Biochemist: How does the starting antibody Fv sit on its target, a bacterial ABM domain-containing protein?

The target is: MNYATIWEFLVPEDQQAAFEAAYGPDGPWARLFAQAPGFLEVRLLRSREQAGRYFTIDRWQSAAAFENFKSSFAGEYQALDQQLEGLASSEVPVGAFEEWPGQEDVR

The starting design is: VH: QVQLVQSGAEVKKPGASVKVSCKASGYTFLDHYMNWVRQAPGQGLEWMGDILPGLNMIQYDKKFQGRVTMTRDTSISTAYMELSRLRSDDTAVYYCARLVATYSGAISFDVWGQGTTVTVSS VL: DIQMTQSPSFLSASVGDRVTITCRASQGINNLLAWYQQKPEKAPKRLIYAASILSSGVPSRFSGSGSGTEFTLTISSLQPEDFATYYCQQLEGFTYTFGQGTKLEIK

Predicted structure:
């Protein structure tokens, strides 16, 4: 089953452009994840109801692919996380999920 | 539609500097890495570095470290590459190219500027 | 640095021929490989990404295959407009390396 991790962020107005560049599907997180076998995509969702509220959805072919990424790229992950420190005022894990089979790509 | 339009040809003397511009349109400039690639006459493509405009995150190939400076002006969606202490072997066409991530995690350079010829001669 | 070696450096073929260009990486790059076509005095144009996915608008006679360290670009029936130089590029190592190029001439 495909595997997804979801995070919620609260981002101050003056940091939103930088946050979107960093956490969007063409930014440095997606670029790092793309180096790992089994990465599928990053999705960035912006709330229409609450300004500055975002969700990220990181999609993987399996939980094993994500675990292998974490072990193989731990140093790069930590370095990027440090470089991006302070963009969000709140960062909260929503959880990890298994995707129901048969979903189509809409990209 | 996505376009990258570069500044015009330059002729420089050894020891001078050159600054090439790349104006982006048709997409969110802040959200994509911009790459610089050069091609000497009759030679292949050589990656020089990249910049993420939204964060001013910059990386240079080690060959150019210390001579290249990559910048941007977000108000006009324009990236710049400046190469200093020019030598005759810096004569080349300089390209900007957009990095894109596609579904299935692939990355590549999907759109290129038209190129800027820089000639370094005494 | 990951080195990319293309073969052959020159290829002469007739219209209608099947043409094969090979690219080898000095270490595994998974499928993080793109192919570009460059005509004289023009910028490169992306043909293929992720080793095998054809860019929009590229004729179906172009195909890519391979993973790991060996990759192939194939033109199934060569056309006059395919006279160009072809480059592979690896995108695994962040210091994106190109092959030296293959110049395709039509007999």
């Amino acid at each position: 089953m495909n595997y997804a991790t979801i995070w919620e962020f609260l981002v101050p107005e003056d940091q939103q452009a930088a946050f979107e560049a960093a956490y969007g599907p063409d930014g440095p997180w997606a670029r790092l994840f793309a180096q790992a076998p089994g990465f599928l995509e990053v999705r960035l969702l912006r709330s229409r109801e609450q300004a500055g509220r975002y969700f990220t959805i990181d999609r993987w072919q399996s939980a094993a692919a994500f675990e292998n990424f974490k072990s193989s790229f731990a140093g790069e992950y930590q370095a990027l996380d440090q470089q991006l420190e302070g963009l969000a005022s709140s960062e909260v894990p929503v959880g990890a999920f298994e995707e129901w089979p048969g979903q189509e790509d809409v990209r | 539609q996505v376009q990258l339009v570069q500044s015009g040809a330059e002729v420089k003397k050894p020891g001078a500097s050159v600054k090439v511009s790349c104006k982006a349109s048709g997409y969110t400039f802040l959200d994509h890495y911009m790459n610089w690639v050069r091609q000497a006459p009759g030679q292949g493509l050589e990656w020089m570095g990249d910049i993420l405009p939204g964060l001013n995150m910059i990386q240079y190939d080690k060959k150019f470290q210390g001579r290249v400076t990559m910048t941007r002006d977000t108000s006009i969606s324009t990236a710049y590459m400046e190469l200093s202490r020019l030598r005759s072997d810096d004569t080349a066409v300089y390209y900007c190219a957009r990095l894109v991530a596609t579904y299935s995690g692939a990355i590549s350079f999907d759109v290129w500027g038209q190129g800027t010829t820089v000639t370094v001669s005494s | 640095d990951i080195q990319m070696t293309q073969s052959p450096s020159f290829l002469s073929a007739s219209v209608g021929d099947r043409v094969t260009i090979t690219c080898r990486a000095s270490q595994g790059i998974n499928n993080l490989l793109a192919w570009y076509q460059q005509k004289p005095e023009k910028a490169p144009k992306r043909l293929i990404y992720a080793a095998s996915i054809l860019s929009s608008g590229v004729p179906s006679r172009f195909s890519g295959s391979g993973s790991g360290t060996e990759f192939t670009l194939t033109i199934s029936s060569l056309q006059p407009e395919d006279f160009a130089t072809y480059y592979c590029q690896q995108l695994e190592g962040f210091t994106y390396t190109f092959g030296q190029g293959t110049k395709l001439e039509i007999k």

Structural biologist: All structures and binding effects here are computed, and none is measured. H: and L: mark the binder's heavy and light chains, target residues have no prefix, and numbering runs sequentially along each chain.

The Fv covers a target helix bearing Arg31 and Gln35. Arg31 forms a salt bridge with H:Asp50, hydrogen-bonds to L:Tyr96 and lies against H:Tyr33 and L:Phe94. The light chain also meets Gln35, while H:His32 and H:Ala101 meet Asp26 in the preceding loop. H:Leu55 covers a nonpolar patch, and H:Ser104 and H:Gly105 pair backbone to backbone with Leu40 in a strand.

Biochemist: What does H:glycine 105 to aspartate do in CDR-H3?

Structural biologist: Computed binding goes up, and this becomes the parent sequence, on which further mutations are made and judged. The contacts don't explain the gain: the aspartate has no stable partner, and both it and H:Ser104 lack the earlier hydrogen bonds to Leu40.

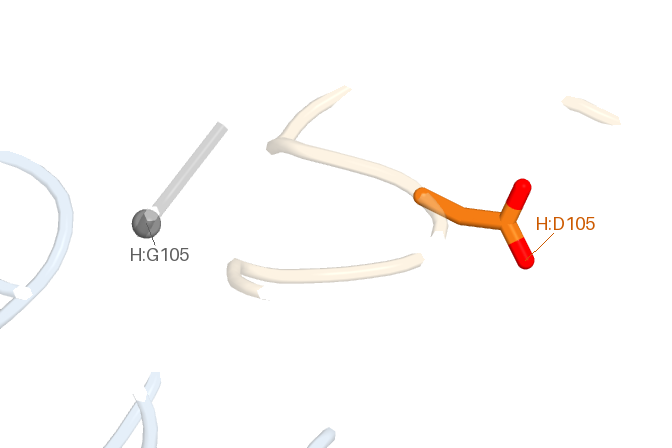
H:glycine 105 to aspartate is overlaid on the new pose, with old side chains gray, new ones orange and target residues blue, though none is near enough to draw here. These views use one predicted model apiece and draw its polar contacts as dashes; some don't hold up in repeat predictions, and the text doesn't count them.

Biochemist: And next door, H:serine 104 to glycine?

Structural biologist: Predicted binding is much weaker, with no reliable bound arrangement. The serine has no lasting contact in the parent sequence, so the cause is unclear. Glycine may loosen the loop in this particular sequence.

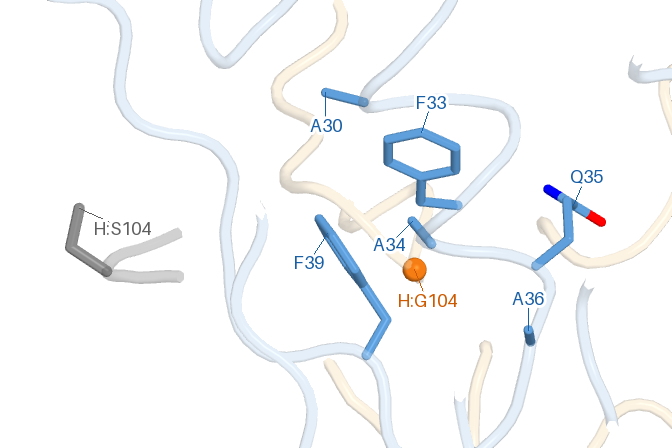
H:serine 104 to glycine is overlaid on the parent pose near Ala30, Ala34 and Phe39.

Biochemist: What about combining H:aspartate 31 to alanine, H:aspartate 50 to tyrosine and L:glycine 93 to tyrosine?

Structural biologist: Predicted affinity decreases sharply, and the Fv cannot be placed with confidence. In the parent sequence, H:Asp31 only grazes the target, H:Asp50 pairs with Arg31, and the L:Gly93 backbone hydrogen-bonds to Gln35. Removing the arginine's charge partner is a plausible cause, but this design doesn't separate the mutations.

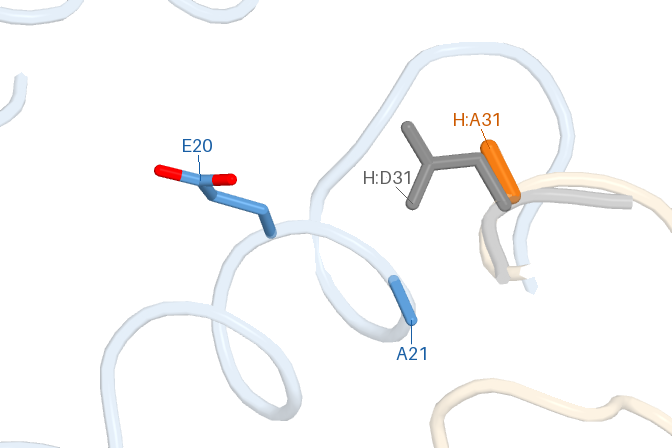
H:aspartate 31 to alanine is overlaid on the parent pose beside Glu20 and Ala21.

Biochemist: How does H:leucine 99 to alanine fare?

Structural biologist: It underperforms badly in silico, leaving the binding geometry uncertain. This CDR-H3 leucine rests against Arg31, and alanine's methyl group is probably too short to provide the same support.

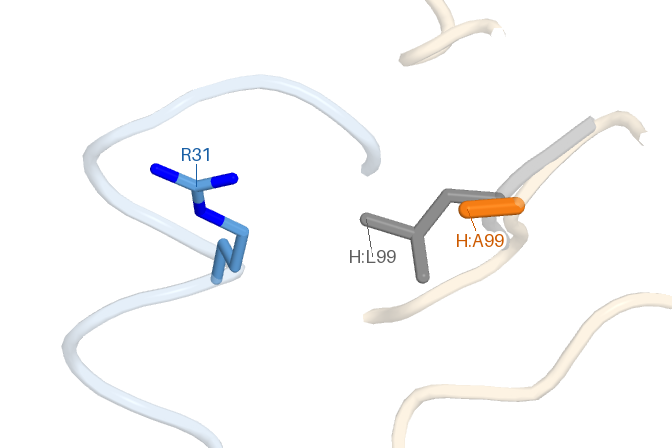
H:leucine 99 to alanine is superimposed on the parent pose with Arg31.

Biochemist: In CDR-L1, what follows from L:asparagine 30 to tyrosine?

Structural biologist: Computed binding goes down steeply, and no convincing complex emerges. The asparagine only brushes Gln35 and Pro37. An aromatic ring may not fit at this edge, though such light contacts cannot establish that.

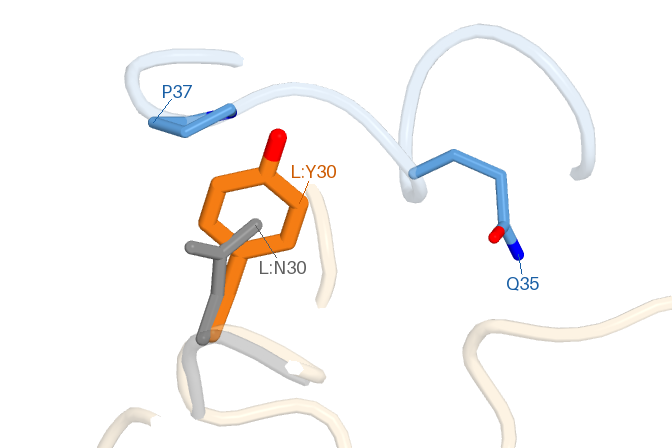
L:asparagine 30 to tyrosine is overlaid on the parent pose near Gln35 and Pro37.

Biochemist: Suppose a design has H:leucine 30 to valine, H:tyrosine 33 to threonine and H:leucine 99 to threonine?

Structural biologist: Predicted binding is far weaker, without a dependable pose. In the parent sequence, H:Leu30 skims Ala17 and Ala21, H:Tyr33 covers Pro28 and hydrogen-bonds to Arg31, and H:Leu99 also meets Arg31. Shorter side chains could leave the arginine poorly enclosed, although the blame cannot be apportioned.

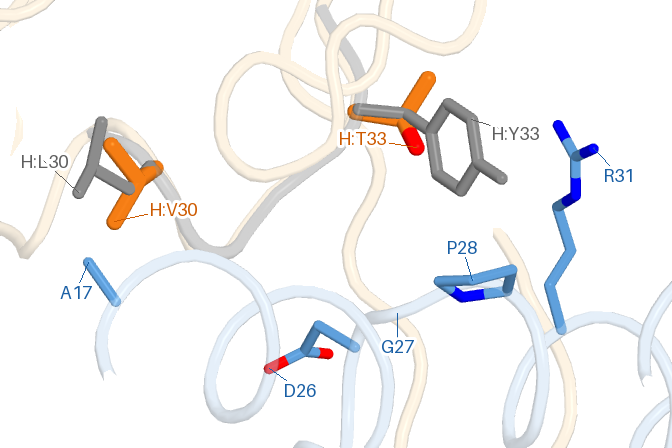
H:tyrosine 33 to threonine and H:leucine 30 to valine are overlaid on the parent pose near Ala17, Pro28 and Arg31.

Biochemist: What about H:leucine 99 to histidine?

Structural biologist: There is a large decrease in predicted affinity, and the placement is unresolved. Histidine puts a flat, polar ring where leucine meets Arg31. Taken with the alanine design, this suggests that both shape and nonpolar character matter here.

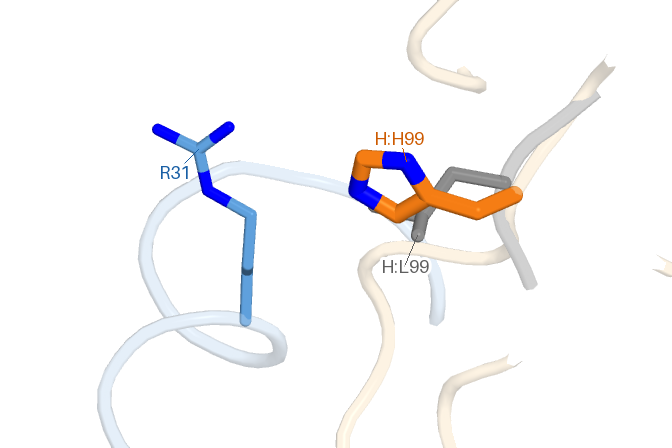
H:leucine 99 to histidine is superimposed on the parent pose beside Arg31.

Biochemist: And H:tyrosine 33 to serine, in CDR-H1?

Structural biologist: Computed binding goes down a long way, with no trustworthy pose. Serine keeps a hydroxyl, but probably cannot carry it as far as Arg31, and it has no ring to lay against Pro28.

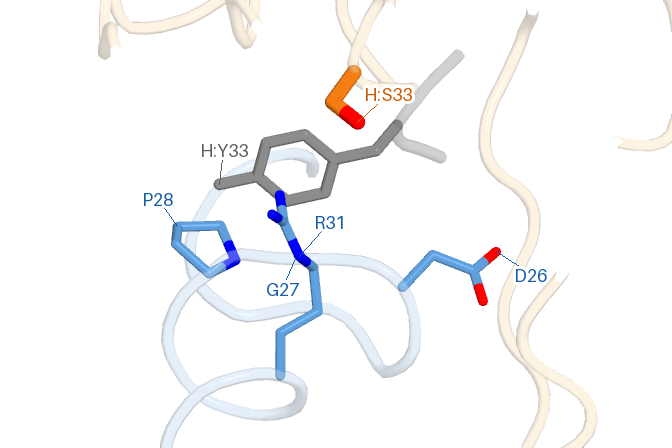
H:tyrosine 33 to serine appears with Asp26, Gly27, Pro28 and Arg31.

Biochemist: What happens with H:alanine 101 to isoleucine, H:serine 104 to glycine and L:glutamate 92 to tyrosine?

Structural biologist: Predicted affinity increases greatly, and all three join H:Asp105 in the parent sequence. H:Ile101 keeps alanine's backbone hydrogen bond to Asp26 and extends its packing from Ala30 to Asp26 and Arg31. H:Gly104 pairs with the Leu40 backbone. In CDR-L3, L:Tyr92 lies against Gln35, which the glutamate hardly reaches. Meanwhile, H:Leu99 eases off Arg31, and Gln35 loses its packing with L:Leu32 and its hydrogen bond to L:Leu91.

Fuller coverage of the helix may outweigh those losses, but no single mutation can take the credit. The same glycine alone sharply weakens predicted binding, so its effect appears to depend on its companions.

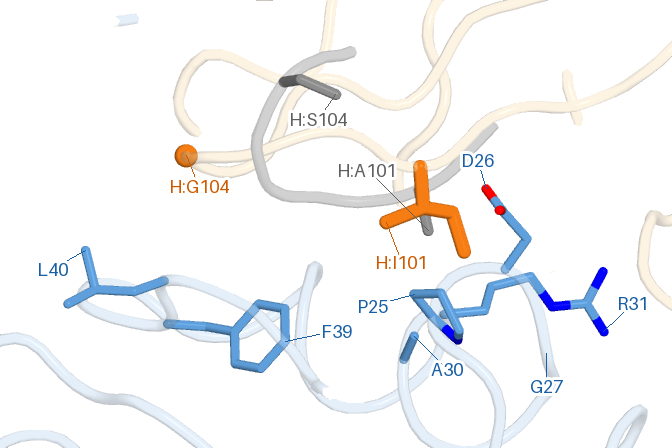
H:alanine 101 to isoleucine and H:serine 104 to glycine appear with Asp26, Ala30, Arg31 and Leu40.

Biochemist: What does H:aspartate 50 to glycine do in CDR-H2?

Structural biologist: It makes predicted binding much weaker. The salt bridge to Arg31 disappears, and H:Tyr33 comes away from Gly27. L:Tyr96 now leans on Arg31, but packing apparently cannot replace a negative charge beside an enclosed arginine.

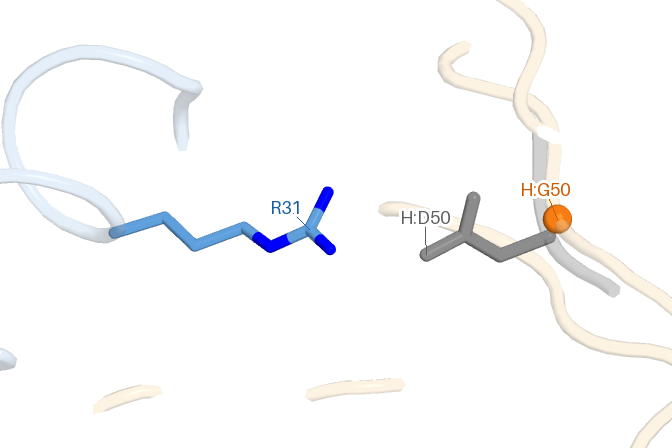
H:aspartate 50 to glycine is shown beside Arg31.

Biochemist: How about H:aspartate 31 to alanine, H:isoleucine 101 to valine and H:aspartate 105 to methionine?

Structural biologist: That design underperforms by a wide margin in silico. H:Ala31 stays peripheral, H:Val101 retains isoleucine's partners, and H:Met105 settles against Ala34 and Pro37, where aspartate only grazes Ala34. H:Leu99 even regains its packing with Arg31. These contacts don't account for the drop.

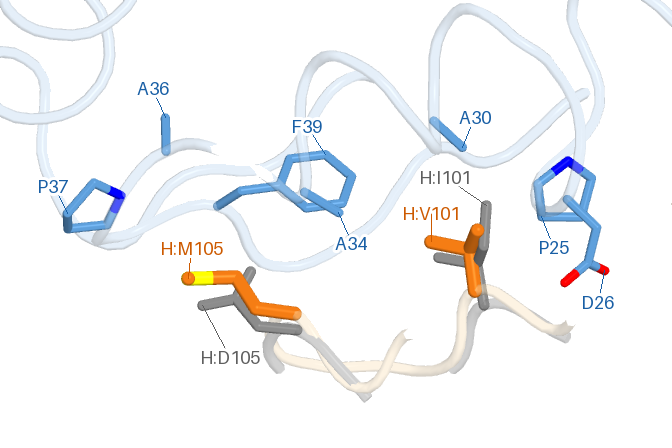
H:isoleucine 101 to valine and H:aspartate 105 to methionine appear with Asp26, Ala30, Ala34 and Pro37.

Biochemist: And H:methionine 57 to isoleucine, in CDR-H2?

Structural biologist: Computed binding is essentially unchanged, so the parent sequence keeps methionine. It reaches Pro28 and Gln83, whereas isoleucine just brushes Gln83. Elsewhere, H:Asp105 gains a salt bridge to Arg107. The changes may offset each other, or both may matter little.

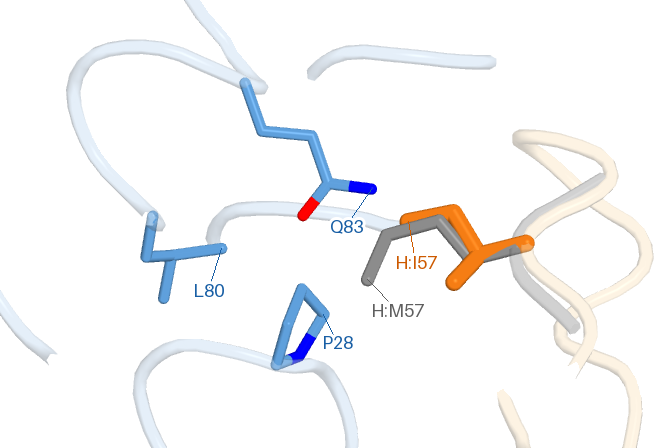
H:methionine 57 to isoleucine is shown with Pro28, Leu80 and Gln83.

Biochemist: What comes of H:tyrosine 33 to arginine?

Structural biologist: Predicted affinity decreases markedly, and no bound geometry is well supported. The tyrosine spans Gly27, Pro28 and Arg31. Arginine gives up that aromatic surface and would probably bring a positive charge close to the target's own.

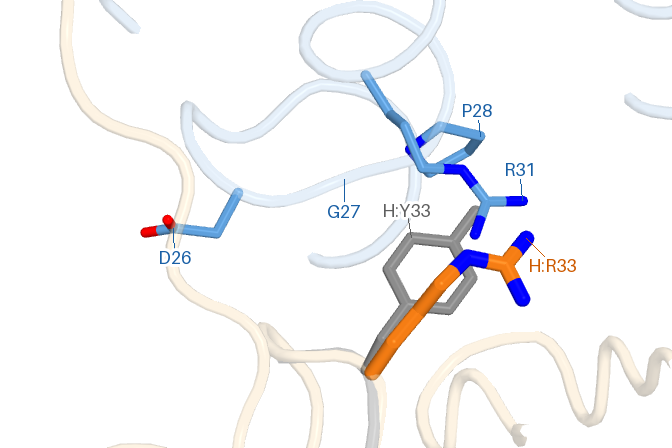
H:tyrosine 33 to arginine is overlaid on the parent pose near Gly27, Pro28 and Arg31.

Biochemist: What if H:tyrosine 33 to valine comes with H:leucine 55 to tyrosine and H:isoleucine 101 to tryptophan?

Structural biologist: Predicted binding is far weaker, and the pose is too uncertain to read. Valine removes the ring beside Arg31. Large aromatics also replace H:Leu55, which fits against Ala18, Ala22, Pro28 and Leu84, and H:Ile101, which fits against Asp26, Ala30 and Arg31. A gap, crowding or both could be responsible.

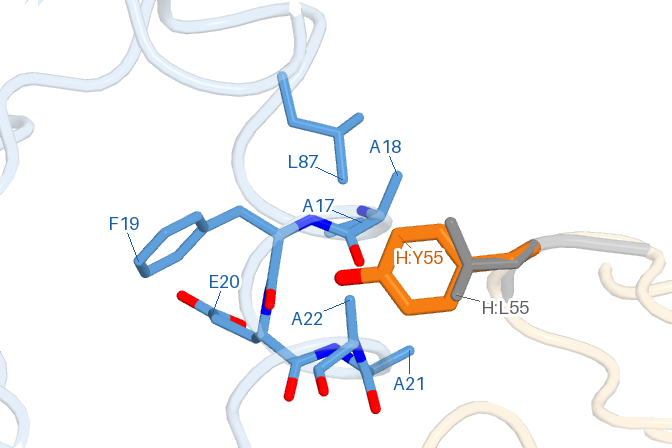
H:leucine 55 to tyrosine is overlaid on the parent pose near Ala18, Ala22 and Leu87.

Biochemist: How do H:histidine 32 to alanine, L:tyrosine 92 to aspartate and L:glycine 93 to proline fare together?

Structural biologist: Computed binding goes down heavily. H:Ala32 and L:Asp92 hardly reach Asp26 and Gln35, respectively, where the original rings sit snugly. L:Pro93 rests on Gln35 but lacks glycine's backbone hydrogen bond to it, consistent with proline having no amide hydrogen. Any of these losses could contribute.

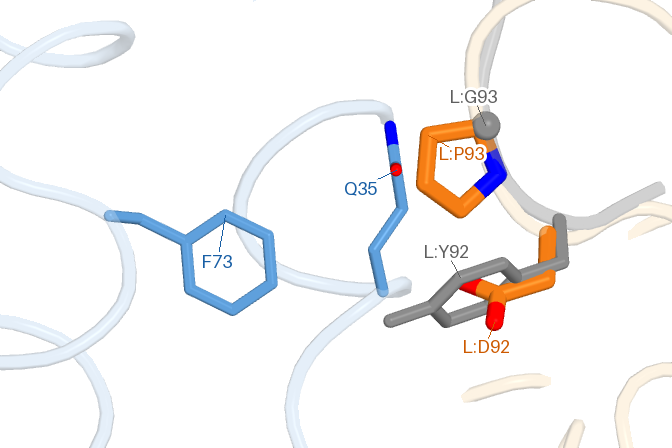
L:glycine 93 to proline and L:tyrosine 92 to aspartate appear with Gln35 and Phe73.

Biochemist: And H:aspartate 31 to glutamate, H:glycine 54 to tyrosine and H:aspartate 105 to asparagine?

Structural biologist: In silico, it greatly underperforms the parent sequence. All three positions go from glancing to closer contact: H:Glu31 meets Ala21, H:Tyr54 covers Ala17, Ala18 and Ala21, and H:Asn105 hydrogen-bonds to the backbone of Ala34 and Ala36. However, H:Glu31 also approaches Glu20. Repulsion between those acids is one possible explanation, though it isn't isolated here.

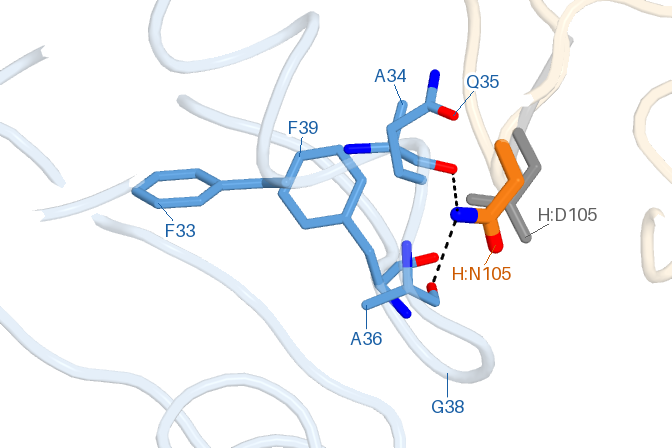
H:aspartate 105 to asparagine is shown with Ala34, Ala36 and Phe39.

Biochemist: What does H:leucine 99 to threonine do by itself?

Structural biologist: Predicted affinity decreases steeply. Leucine only lightly touches Asp26 and Arg31 in this parent sequence, and threonine makes no persistent contact. L:Tyr96 gains packing with Arg31, but H:Tyr33 loses its hold on Gly27 and Pro28. That suggests leucine helps position its neighbours, which would also fit the alanine and histidine results.

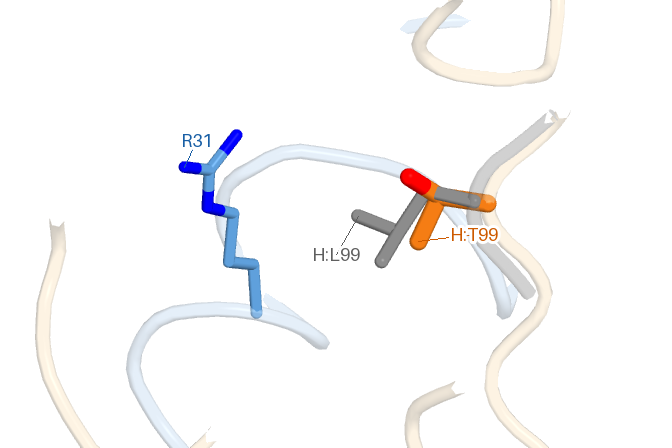
H:leucine 99 to threonine appears beside Arg31.

Biochemist: What about H:aspartate 105 to glycine?

Structural biologist: Predicted binding is stronger, and the mutation is kept. Aspartate grazes Ala34, while glycine brushes Ala34, Phe39 and Leu40, too small a difference to explain the gain. The opposite mutation is favored in the starting design, so the preference here probably depends on the surrounding sequence.

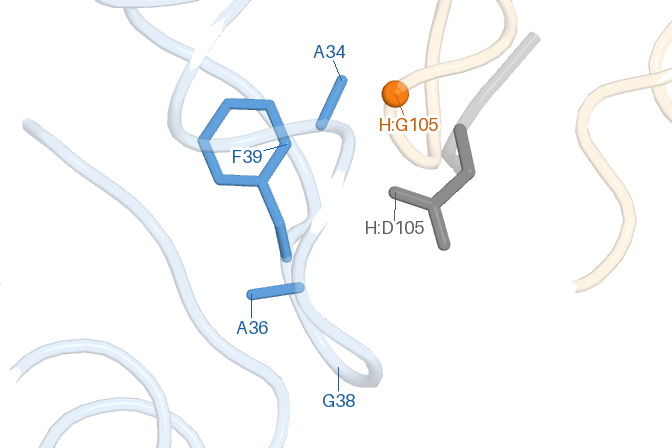
H:aspartate 105 to glycine is shown with Ala34, Ala36, Gly38 and Phe39.

Biochemist: Which design ranks highest overall?

Structural biologist: That last one, with far stronger predicted binding than the start. Its net mutations are H:alanine 101 to isoleucine, H:serine 104 to glycine and L:glutamate 92 to tyrosine. In its confidently modelled interface, H:Tyr103 also hydrogen-bonds to Glu104, H:Ile107 rests on Ala34, and L:Asn30 hydrogen-bonds to the Gln35 backbone.

Its sequence is: VH: QVQLVQSGAEVKKPGASVKVSCKASGYTFLDHYMNWVRQAPGQGLEWMGDILPGLNMIQYDKKFQGRVTMTRDTSISTAYMELSRLRSDDTAVYYCARLVITYGGAISFDVWGQGTTVTVSS VL: DIQMTQSPSFLSASVGDRVTITCRASQGINNLLAWYQQKPEKAPKRLIYAASILSSGVPSRFSGSGSGTEFTLTISSLQPEDFATYYCQQLYGFTYTFGQGTKLEIK

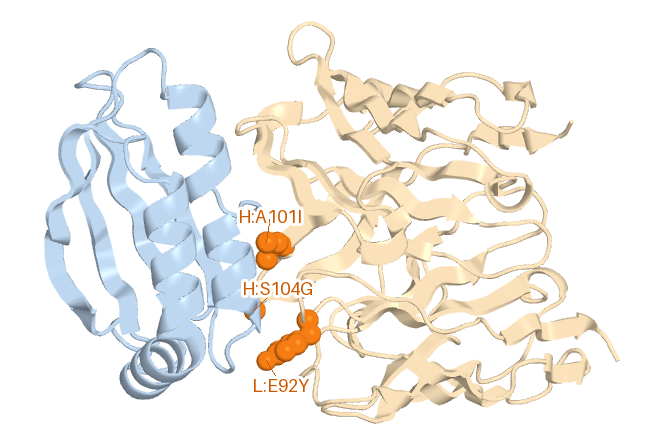
The whole final complex shows the target in pale blue and the binder in pale orange, with side chains that differ from the start as orange spheres.

Biochemist: So what does this target want from a binder?

Structural biologist: The predictions favor a fitted pocket for Arg31, with a negative charge at H:Asp50, an aromatic ring at H:Tyr33 and aliphatic support at H:Leu99. L:Phe94 and L:Tyr96 complete it, though neither is varied here. They also favor, as a set, branched nonpolar H:Ile101 by Asp26 and Ala30, H:Gly104 against the Leu40 backbone and aromatic L:Tyr92 on Gln35. With that set, glycine is preferred to aspartate at H:105. H:Leu55 covers the nonpolar patch, and H:57 accepts methionine or isoleucine.

They disfavor removing Arg31's charge partner, putting small or positive residues at H:33, small or polar ones at H:99, or tyrosine at L:30. An acid reaching toward Glu20 is also suspect, and extra contacts at the rim do not guarantee stronger predicted binding.